Scientist: The surface this nanobody covers is a largely helical face of a bacterial response regulatory domain-containing protein.

The target sequence is MEKIRLLLVDDEEDFRTTLSSRLKKREFEVTQVESGYQALEVIKEQAIDVAIVDVKMPRMDGLETLRQMKQLNPLIEVIMLTGHASVESGIEGMRLGAFDYLMKPCDINDLVLKIGDAYQRKLVQEGSIQ

The starting binder is QVQLQESGGGLVQPGGSLRLSCAASGFVSSIVIMGWFRQAPGKEREFVAASERSSGITNYADSVKGRFTISTDNAKNTVYLQMNSLNSGDTAVYYCAALVRVRGRTGSTRMILYWGQGTQVTVSS

This is the structural model for those sequences.
Amino acid sequence: MEKIRLLLVDDEEDFRTTLSSRLKKREFEVTQVESGYQALEVIKEQAIDVAIVDVKMPRMDGLETLRQMKQLNPLIEVIMLTGHASVESGIEGMRLGAFDYLMKPCDINDLVLKIGDAYQRKLVQEGSIQ
Amino acid sequence: QVQLQESGGGLVQPGGSLRLSCAASGFVSSIVIMGWFRQAPGKEREFVAASERSSGITNYADSVKGRFTISTDNAKNTVYLQMNSLNSGDTAVYYCAALVRVRGRTGSTRMILYWGQGTQVTVSS
């Protein structure tokens, strides 16, 4: 039974490491990075099923990270995290192909459910390519 | 299931104004955000403006700030885009968009983005 491979992208170390630890306890395989640039390098080298991407990050924000992730790997599913209501980031993230978005702080149980749903959509899309 | 119908597009001279309307129908009670995107020939569809239904919070693309105003009539499930000081860079097909929260069988929710058919705005002398 293979674990779902997650990429967690968030520049705030305390939040990122805490969330990673909680997700690992839920049987996910978690790779964490602190920037969109590092996330893109991970995607080139590792198989990732679902990415969890913070919207506000320095230099390369989460929307640009999402856009480039989808260019590199169209099958990756991306869940966006946002720290405050941002009308533009919500609707633009969905236009760019995000699976969904959540407000910070997020309920871990809700996040786990969305990861599972995103993964199922990925599996269906992989099957349709063969 | 949400359907979006745009109106108000047309031909206008530089410096002129237009007002776009978009009426939503169908399952409109779950609409979270309504807004506008545009697509010029040979370019990607780009964000213009949006409004969150419950809060009234709005956002604008930098290229239209100060010239365009989004407003809503929630009783009619309609969003408007007032476009002032138009220039040739504003020529595009304008699409209404609605972000809708959909609930599954057991309480799982997901966001779905719906599009209108588009309305042409042309700025030329």
């Amino acid at each position: 039974m293979e674990k779902i491979r997650l990429l967690l992208v968030d520049d705030e170390e305390d939040f990122r490491t805490t969330l990673s630890s909680r997700l690992k306890k839920r049987e996910f395989e978690v790779t964490q990075v602190e920037s969109g640039y590092q996330a893109l390098e991970v995607i080139k080298e590792q198989a990732i099923d679902v990415a969890i991407v913070d919207v506000k990050m320095p230099r390369m924000d989460g929307l640009e990270t999402l856009r480039q992730m989808k260019q590199l790997n169209p099958l990756i599913e991306v869940i966006m995290l946002t720290g405050h209501a941002s009308v533009e980031s919500g609707i633009e993230g969905m236009r760019l192909g995000a699976f969904d978005y959540l407000m910070k702080p997020c309920d871990i149980n809700d996040l786990v459910l969305k990861i599972g749903d995103a993964y199922q959509r990925k599996l269906v899309q992989e099957g349709s390519i063969q | 299931q949400v359907q979006l119908q745009e109106s108000g597009g047309g031909l206008v001279q530089p410096g002129g104004s237009l007002r776009l309307s978009c009426a939503a129908s169908g399952f409109v009670s779950s609409i979270v955000i309504m807004g506008w995107f545009r697509q010029a020939p040979g370019k990607e569809r780009e964000f213009v403006a949006a409004s969150e239904r419950s809060s009234g919070i709005t956002n604008y693309a930098d290229s239209v700030k100060g010239r365009f105003t989004i407003s809503t009539d929630n009783a009619k499930n309609t969003v408007y885009l007032q476009m002032n000081s138009l220039n040739s860079g504003d020529t595009a097909v304008y699409y209404c968009a609605a972000l809708v929260r959909v609930r599954g069988r057991t309480g799982s929710t997901r966001m779905i983005l719906y599009w209108g058919q588009g309305t042409q705005v042309t700025v030329s002398s």

Numbering runs sequentially along each chain, without an antibody scheme. What lies on that face?

Colleague: The target offers a hydrophobic patch of Val87, Ile91 and Met94, along with Phe99, Tyr101 and charged residues such as Arg95, Lys114 and Asp117. All structures and binding outcomes here are computational estimates, and none has been measured.

Scientist: With the starting binder as the current lead, rate isoleucine in place of Leu113: helps, hurts, or neutral?

Colleague: It hurts predicted binding badly. This CDR3 leucine rests against the target's Ile91, Met94 and Arg95, while the variant has no reliable placement. Isoleucine branches closer to the backbone, so shape probably matters here.

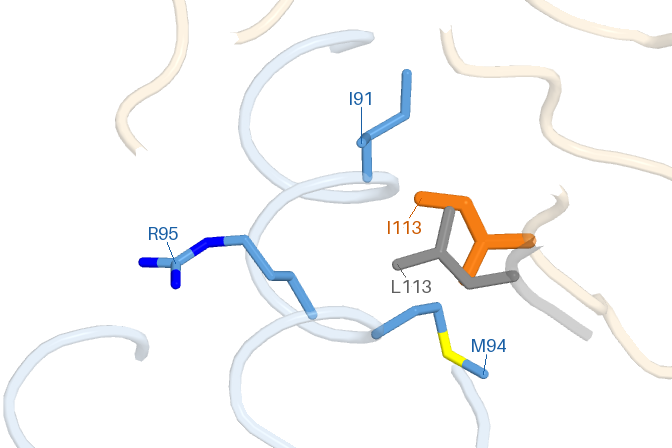
Isoleucine in place of binder Leu113 near target Ile91, Met94 and Arg95, with the old side chain gray, the new one orange and target residues blue. Throughout, dashed lines are the polar contacts of just the one model drawn; the text counts only contacts that most of the models share.

Scientist: Would glutamine in place of Thr109, in CDR3, help or hurt?

Colleague: It is predicted to hurt greatly. Thr109 hydrogen-bonds through its backbone to target Lys114, and with glutamine the docking becomes uncertain. Glutamine has the same backbone atoms, so that contact alone doesn't explain the loss.

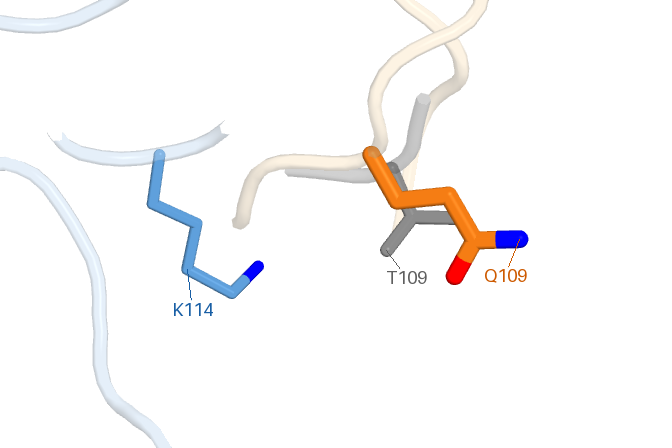
Glutamine in place of binder Thr109, with target Lys114.

Scientist: How does lysine in place of Asn59 affect the favourability of binding?

Colleague: It goes down sharply in the prediction. This CDR2 asparagine lies against target Val87 and Glu88 and hydrogen-bonds to the backbone of both. The lysine variant finds no dependable pose, perhaps because a long, charged chain cannot replace a short amide there.

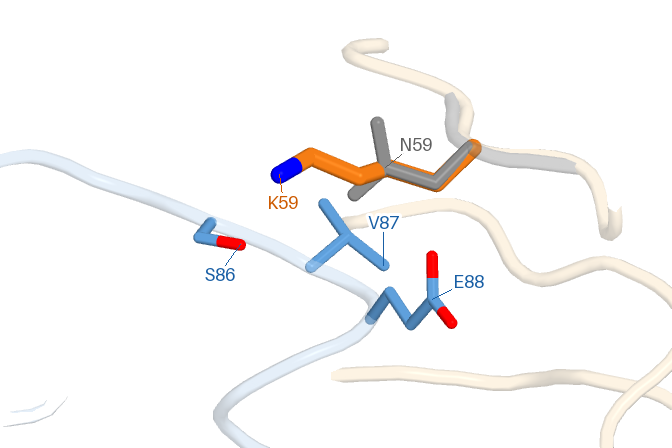
Lysine in place of binder Asn59, laid onto the earlier pose, with target Ser86, Val87 and Glu88.

Scientist: How would you rate tyrosine in place of Ile57, also in CDR2?

Colleague: It hurts predicted binding. Tyrosine still meets target Val87, as isoleucine does, but binder Asn59 loses its hold on that residue and binder Arg45 loses its backbone hydrogen bond to target Arg95. The larger ring may shift how the nanobody sits.

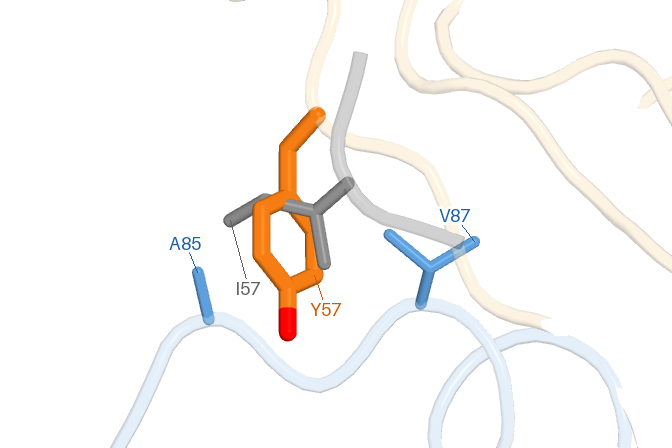
Tyrosine in place of binder Ile57, with target Ala85 and Val87.

Scientist: Would proline in place of Leu99 help or hurt?

Colleague: Hurt, and by a lot, according to the model. This CDR3 leucine contacts target Met94, while the proline variant cannot be placed with confidence. Proline restricts the backbone and lacks an amide hydrogen, which may distort the loop's base.

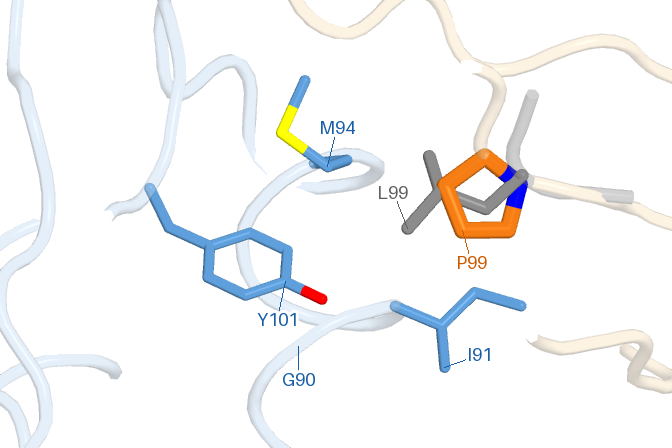
Proline in place of binder Leu99, with target Gly90, Ile91, Met94 and Tyr101.

Scientist: What happens to binding with phenylalanine in place of both Asn59 and Leu99?

Colleague: Its predicted favourability falls steeply, and no trustworthy pose remains. Phenylalanine cannot make Asn59's hydrogen bonds to target Val87 and Glu88, and it is bulkier than the leucine beside target Met94. Either edit could be responsible.

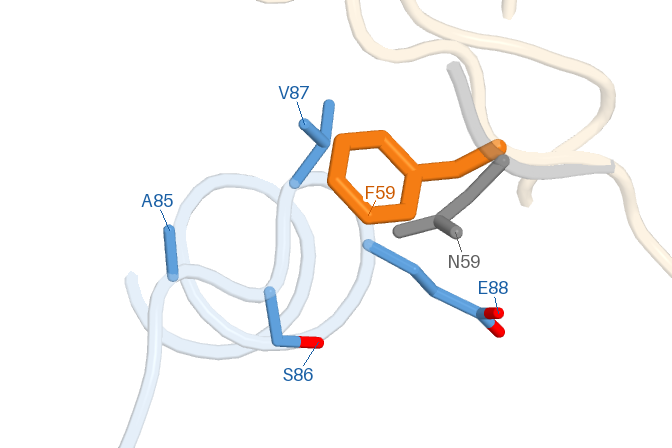
Phenylalanine in place of binder Asn59, laid onto the earlier pose, with target Ala85, Ser86, Val87 and Glu88.

Scientist: Rate methionine in place of Leu113.

Colleague: It hurts heavily in the prediction. Leucine's fit against target Ile91, Met94 and Arg95 gives way to an uncertain arrangement. Methionine and isoleucine are both hydrophobic, so this spot seems to need leucine's particular shape.

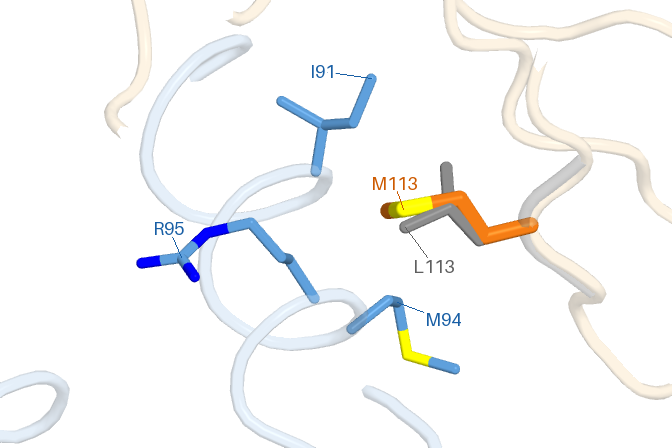
Methionine in place of binder Leu113, laid onto the earlier pose, with target Ile91, Met94 and Arg95.

Scientist: Would isoleucine in place of Glu52, together with asparagine in place of Leu99, help or hurt?

Colleague: The pair is expected to hurt severely. Glu52, in CDR2, only grazes target Val87, Leu99 meets target Met94, and the variant has no convincing pose. A polar amide may suit that hydrophobic patch poorly, but the two effects can't be separated.

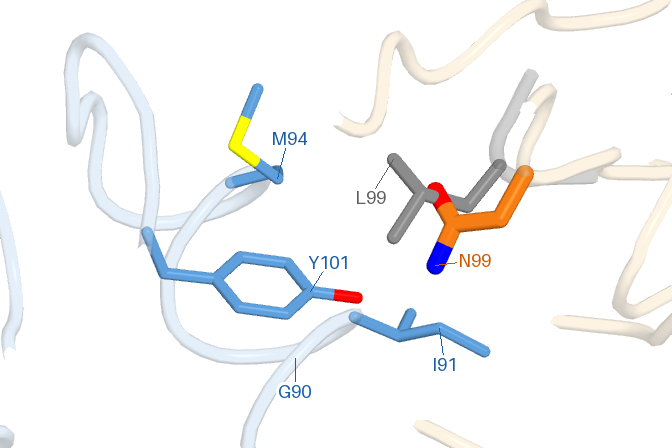
Asparagine in place of binder Leu99, with target Gly90, Ile91, Met94 and Tyr101.

Scientist: How is binding affected by alanine in place of Met111, in CDR3?

Colleague: Its predicted favourability goes up greatly. Methionine lies against target Met94 and Tyr101. Alanine keeps the Met94 contact and adds a backbone hydrogen bond to target Asp100. Binder Leu99 now reaches target Tyr101, and binder Arg101 forms a salt bridge with Asp100. The smaller side chain probably lets the loop settle closer. This variant becomes the current lead.

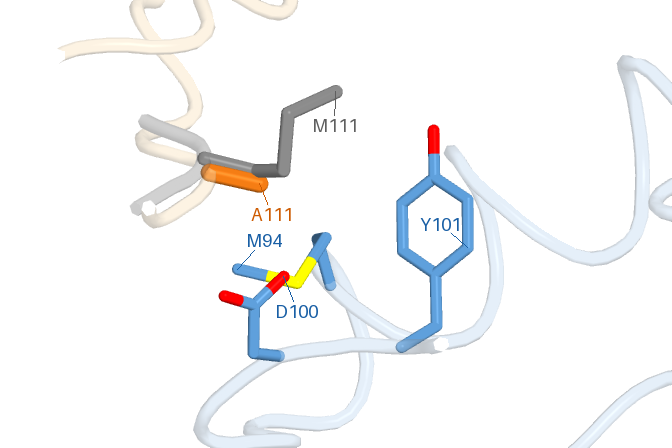
Alanine in place of binder Met111, with target Met94, Asp100 and Tyr101.

Scientist: On that background, rate tryptophan in place of Ser108.

Colleague: It hurts predicted binding. This CDR3 serine touches the target's Leu113 and hydrogen-bonds to its Asp117, whereas tryptophan merely brushes Asp117. A small hydroxyl seems better suited to this spot than a large ring.

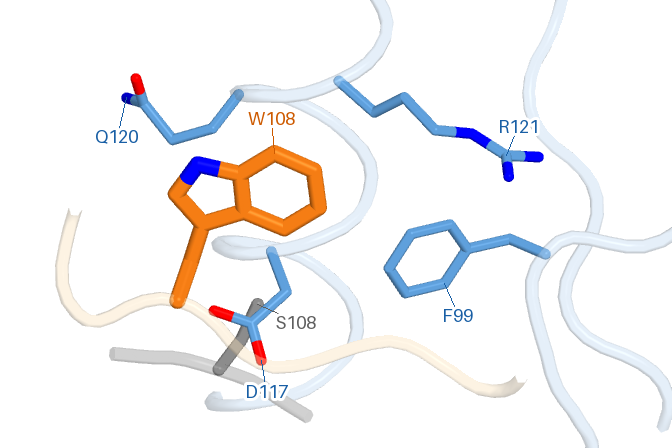
Tryptophan in place of binder Ser108, with the old binder laid onto the new pose, near target Phe99, Asp117, Gln120 and Arg121.

Scientist: Would valine in place of Leu99 help or hurt?

Colleague: Help, the prediction says. Leucine contacts target Met94 and Tyr101, while valine contacts Ile91 and Tyr101. A compact hydrophobic side chain without proline's backbone constraint may fit best here. The current lead now carries Val99 and Ala111.

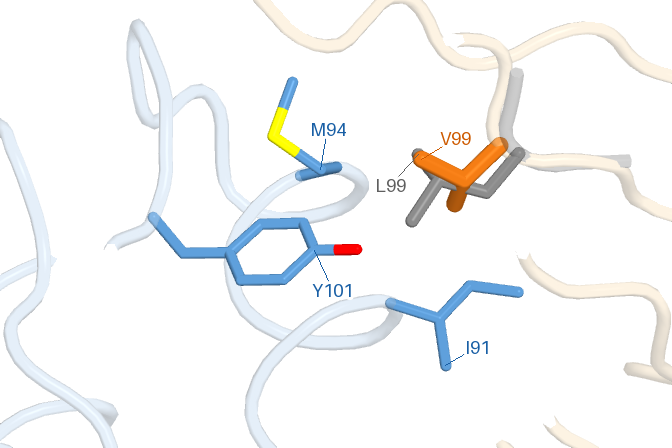
Valine in place of binder Leu99, with target Ile91, Met94 and Tyr101.

Scientist: How does proline in place of Glu52 affect favourability?

Colleague: It drops a long way in the model. Glu52 rests against target Val87 in the current lead, and with proline the binder's position is unresolved. Losing that contact or disturbing CDR2 could each contribute.

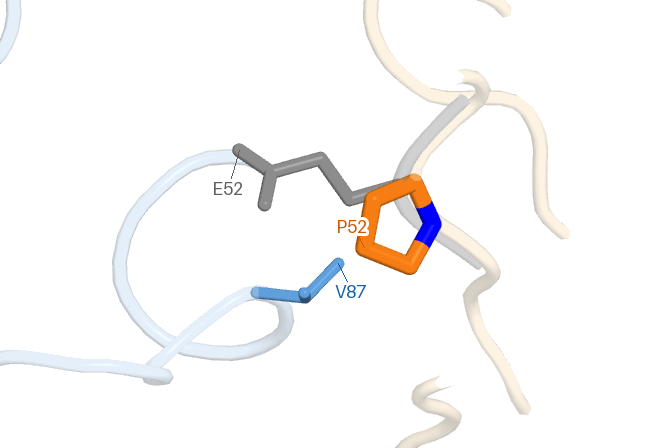
Proline in place of binder Glu52, laid onto the earlier pose, with target Val87.

Scientist: Rate methionine in place of Gly104 together with serine in place of Thr106, both in CDR3.

Colleague: Together they help predicted binding. Glycine has no lasting target contact, while methionine reaches target Asp117. Serine keeps threonine's hydrogen bond to Asp117 and its contact with target Leu113, but lies less closely against Asp117. The added methionine surface may help, though neither edit is isolated. Both join the current lead.

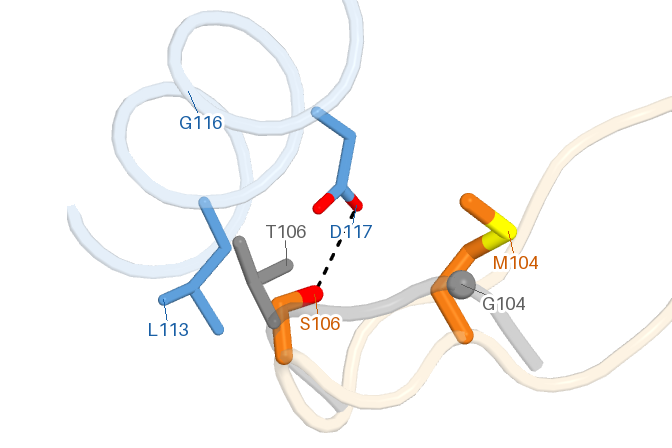
Methionine in place of binder Gly104 and serine in place of Thr106, with target Leu113, Gly116 and Asp117.

Scientist: Would valine in place of Ile33 help or hurt?

Colleague: It is predicted to hurt badly. This CDR1 isoleucine sits against target Val87 and Ile91, and the valine variant has no reliable docking. Being one carbon smaller may leave a gap over the hydrophobic patch.

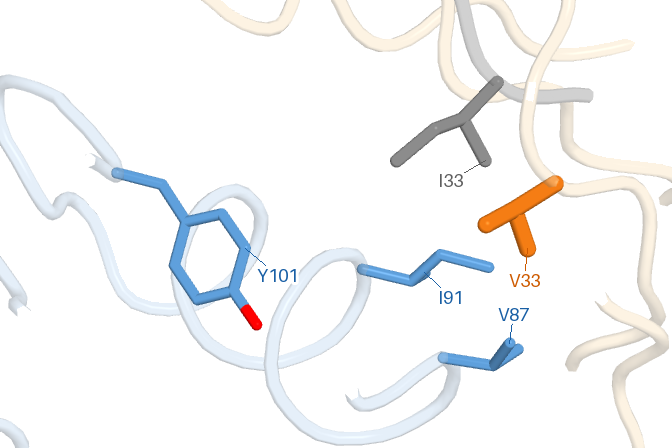
Valine in place of binder Ile33, with target Val87, Ile91 and Tyr101.

Scientist: How is favourability affected by tyrosine in place of Ser51, in CDR2?

Colleague: It is essentially unaffected in the prediction. Both side chains only skim target Val87, so the ring apparently adds little to the interface. The current lead keeps serine.

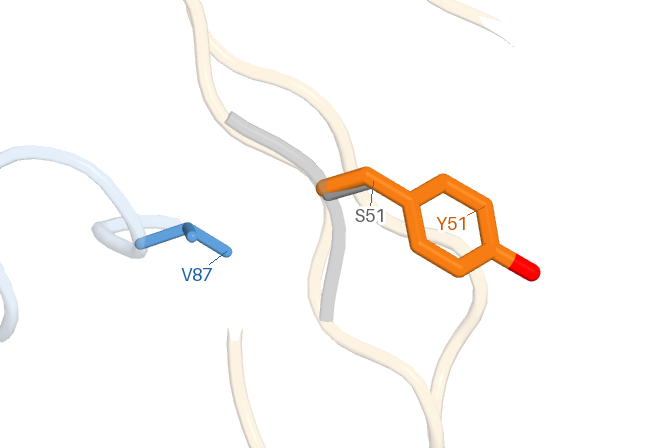
Tyrosine in place of binder Ser51, with target Val87.

Scientist: Rate alanine in place of Glu52.

Colleague: It hurts predicted binding greatly. Glutamate touches target Val87, and with alanine the pose is doubtful. Proline's rigidity therefore can't be the whole story at this position. Glutamate may support CDR2's shape, though its one target contact doesn't establish that.

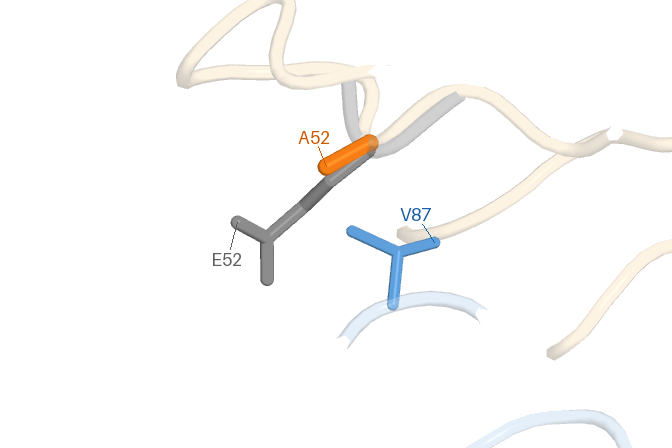
Alanine in place of binder Glu52, laid onto the earlier pose, with target Val87.

Scientist: Would tyrosine in place of Glu52, with tryptophan in place of Thr109, help or hurt?

Colleague: Hurt severely, by the model's estimate. The original residues provide a contact with target Val87 and a backbone hydrogen bond to target Lys114, while the variant has no credible placement. Both positions also fare poorly with single edits, so neither can take the blame alone.

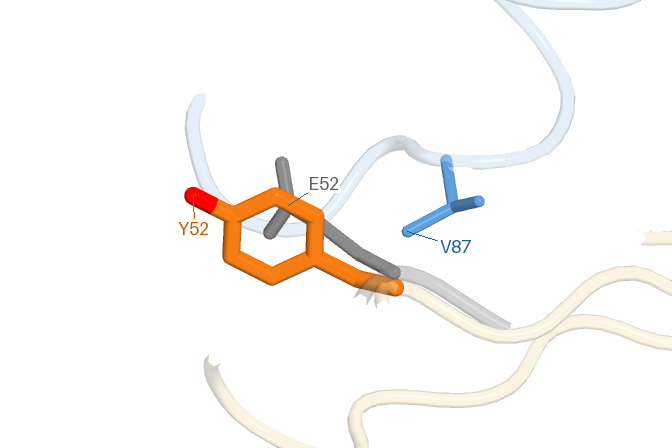
Tyrosine in place of binder Glu52, laid onto the earlier pose, with target Val87.

Scientist: How does aspartate in place of Asn59 affect favourability?

Colleague: The computed favourability goes down sharply. Asparagine hydrogen-bonds to the backbone of target Val87 and Glu88, while aspartate leaves the docking uncertain. It is similar in size but cannot donate a hydrogen bond, and it brings negative charge near Glu88. Since lysine also fares poorly, the neutral amide appears to be what matters.

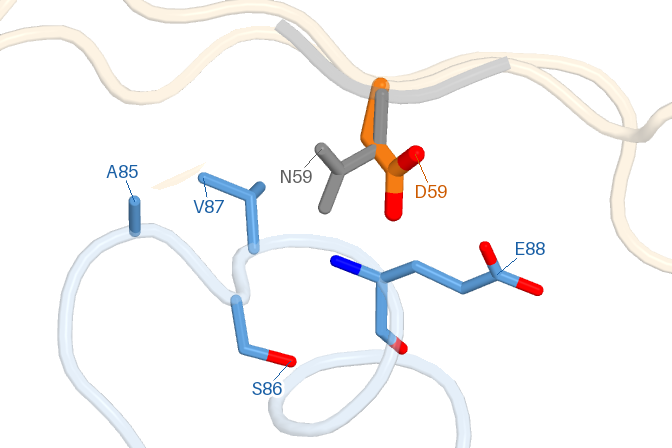
Aspartate in place of binder Asn59, laid onto the earlier pose, with target Ala85, Ser86, Val87 and Glu88.

Scientist: Which design comes out best overall?

Colleague: The one carrying Val99, Met104, Ser106 and Ala111, all in CDR3. It is predicted to bind far better than the start, with a confidently modelled interface.

Its sequence is QVQLQESGGGLVQPGGSLRLSCAASGFVSSIVIMGWFRQAPGKEREFVAASERSSGITNYADSVKGRFTISTDNAKNTVYLQMNSLNSGDTAVYYCAAVVRVRMRSGSTRAILYWGQGTQVTVSS

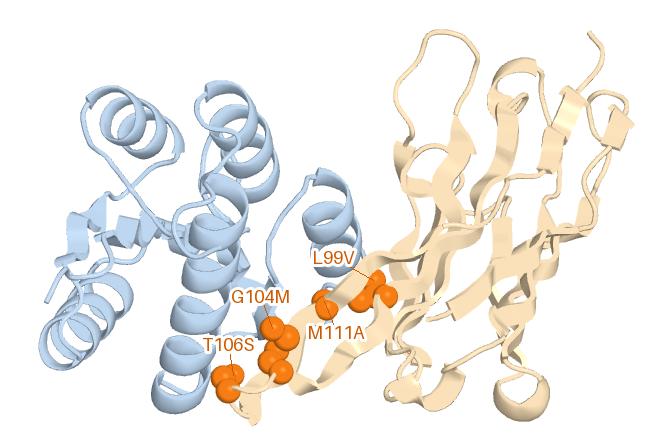
The whole final complex, with the target pale blue, the binder pale orange and side chains that differ from the start as orange spheres.

Scientist: So what does this target want from a binder?

Colleague: The predictions favor closely fitted hydrophobic side chains over target Val87, Ile91 and Met94. These are binder Ile33, Ile57, Val99 and Leu113, supported by framework Phe37 and Phe47. They also favor Asn59's amide against the backbone of target Val87 and Glu88, and keeping binder Glu52 and Thr109, for less clear reasons.

In CDR3, they favor a small residue at 111, which accompanies a backbone hydrogen bond and an Arg101 salt bridge to target Asp100. Small hydroxyl side chains at 106 and 108 suit the target helix bearing Leu113, Lys114 and Asp117, with binder Met104 alongside.

They disfavor large rings at binder positions 57 and 108, charge at 59, proline at 52 or 99, and even conservative swaps at Ile33 and Leu113.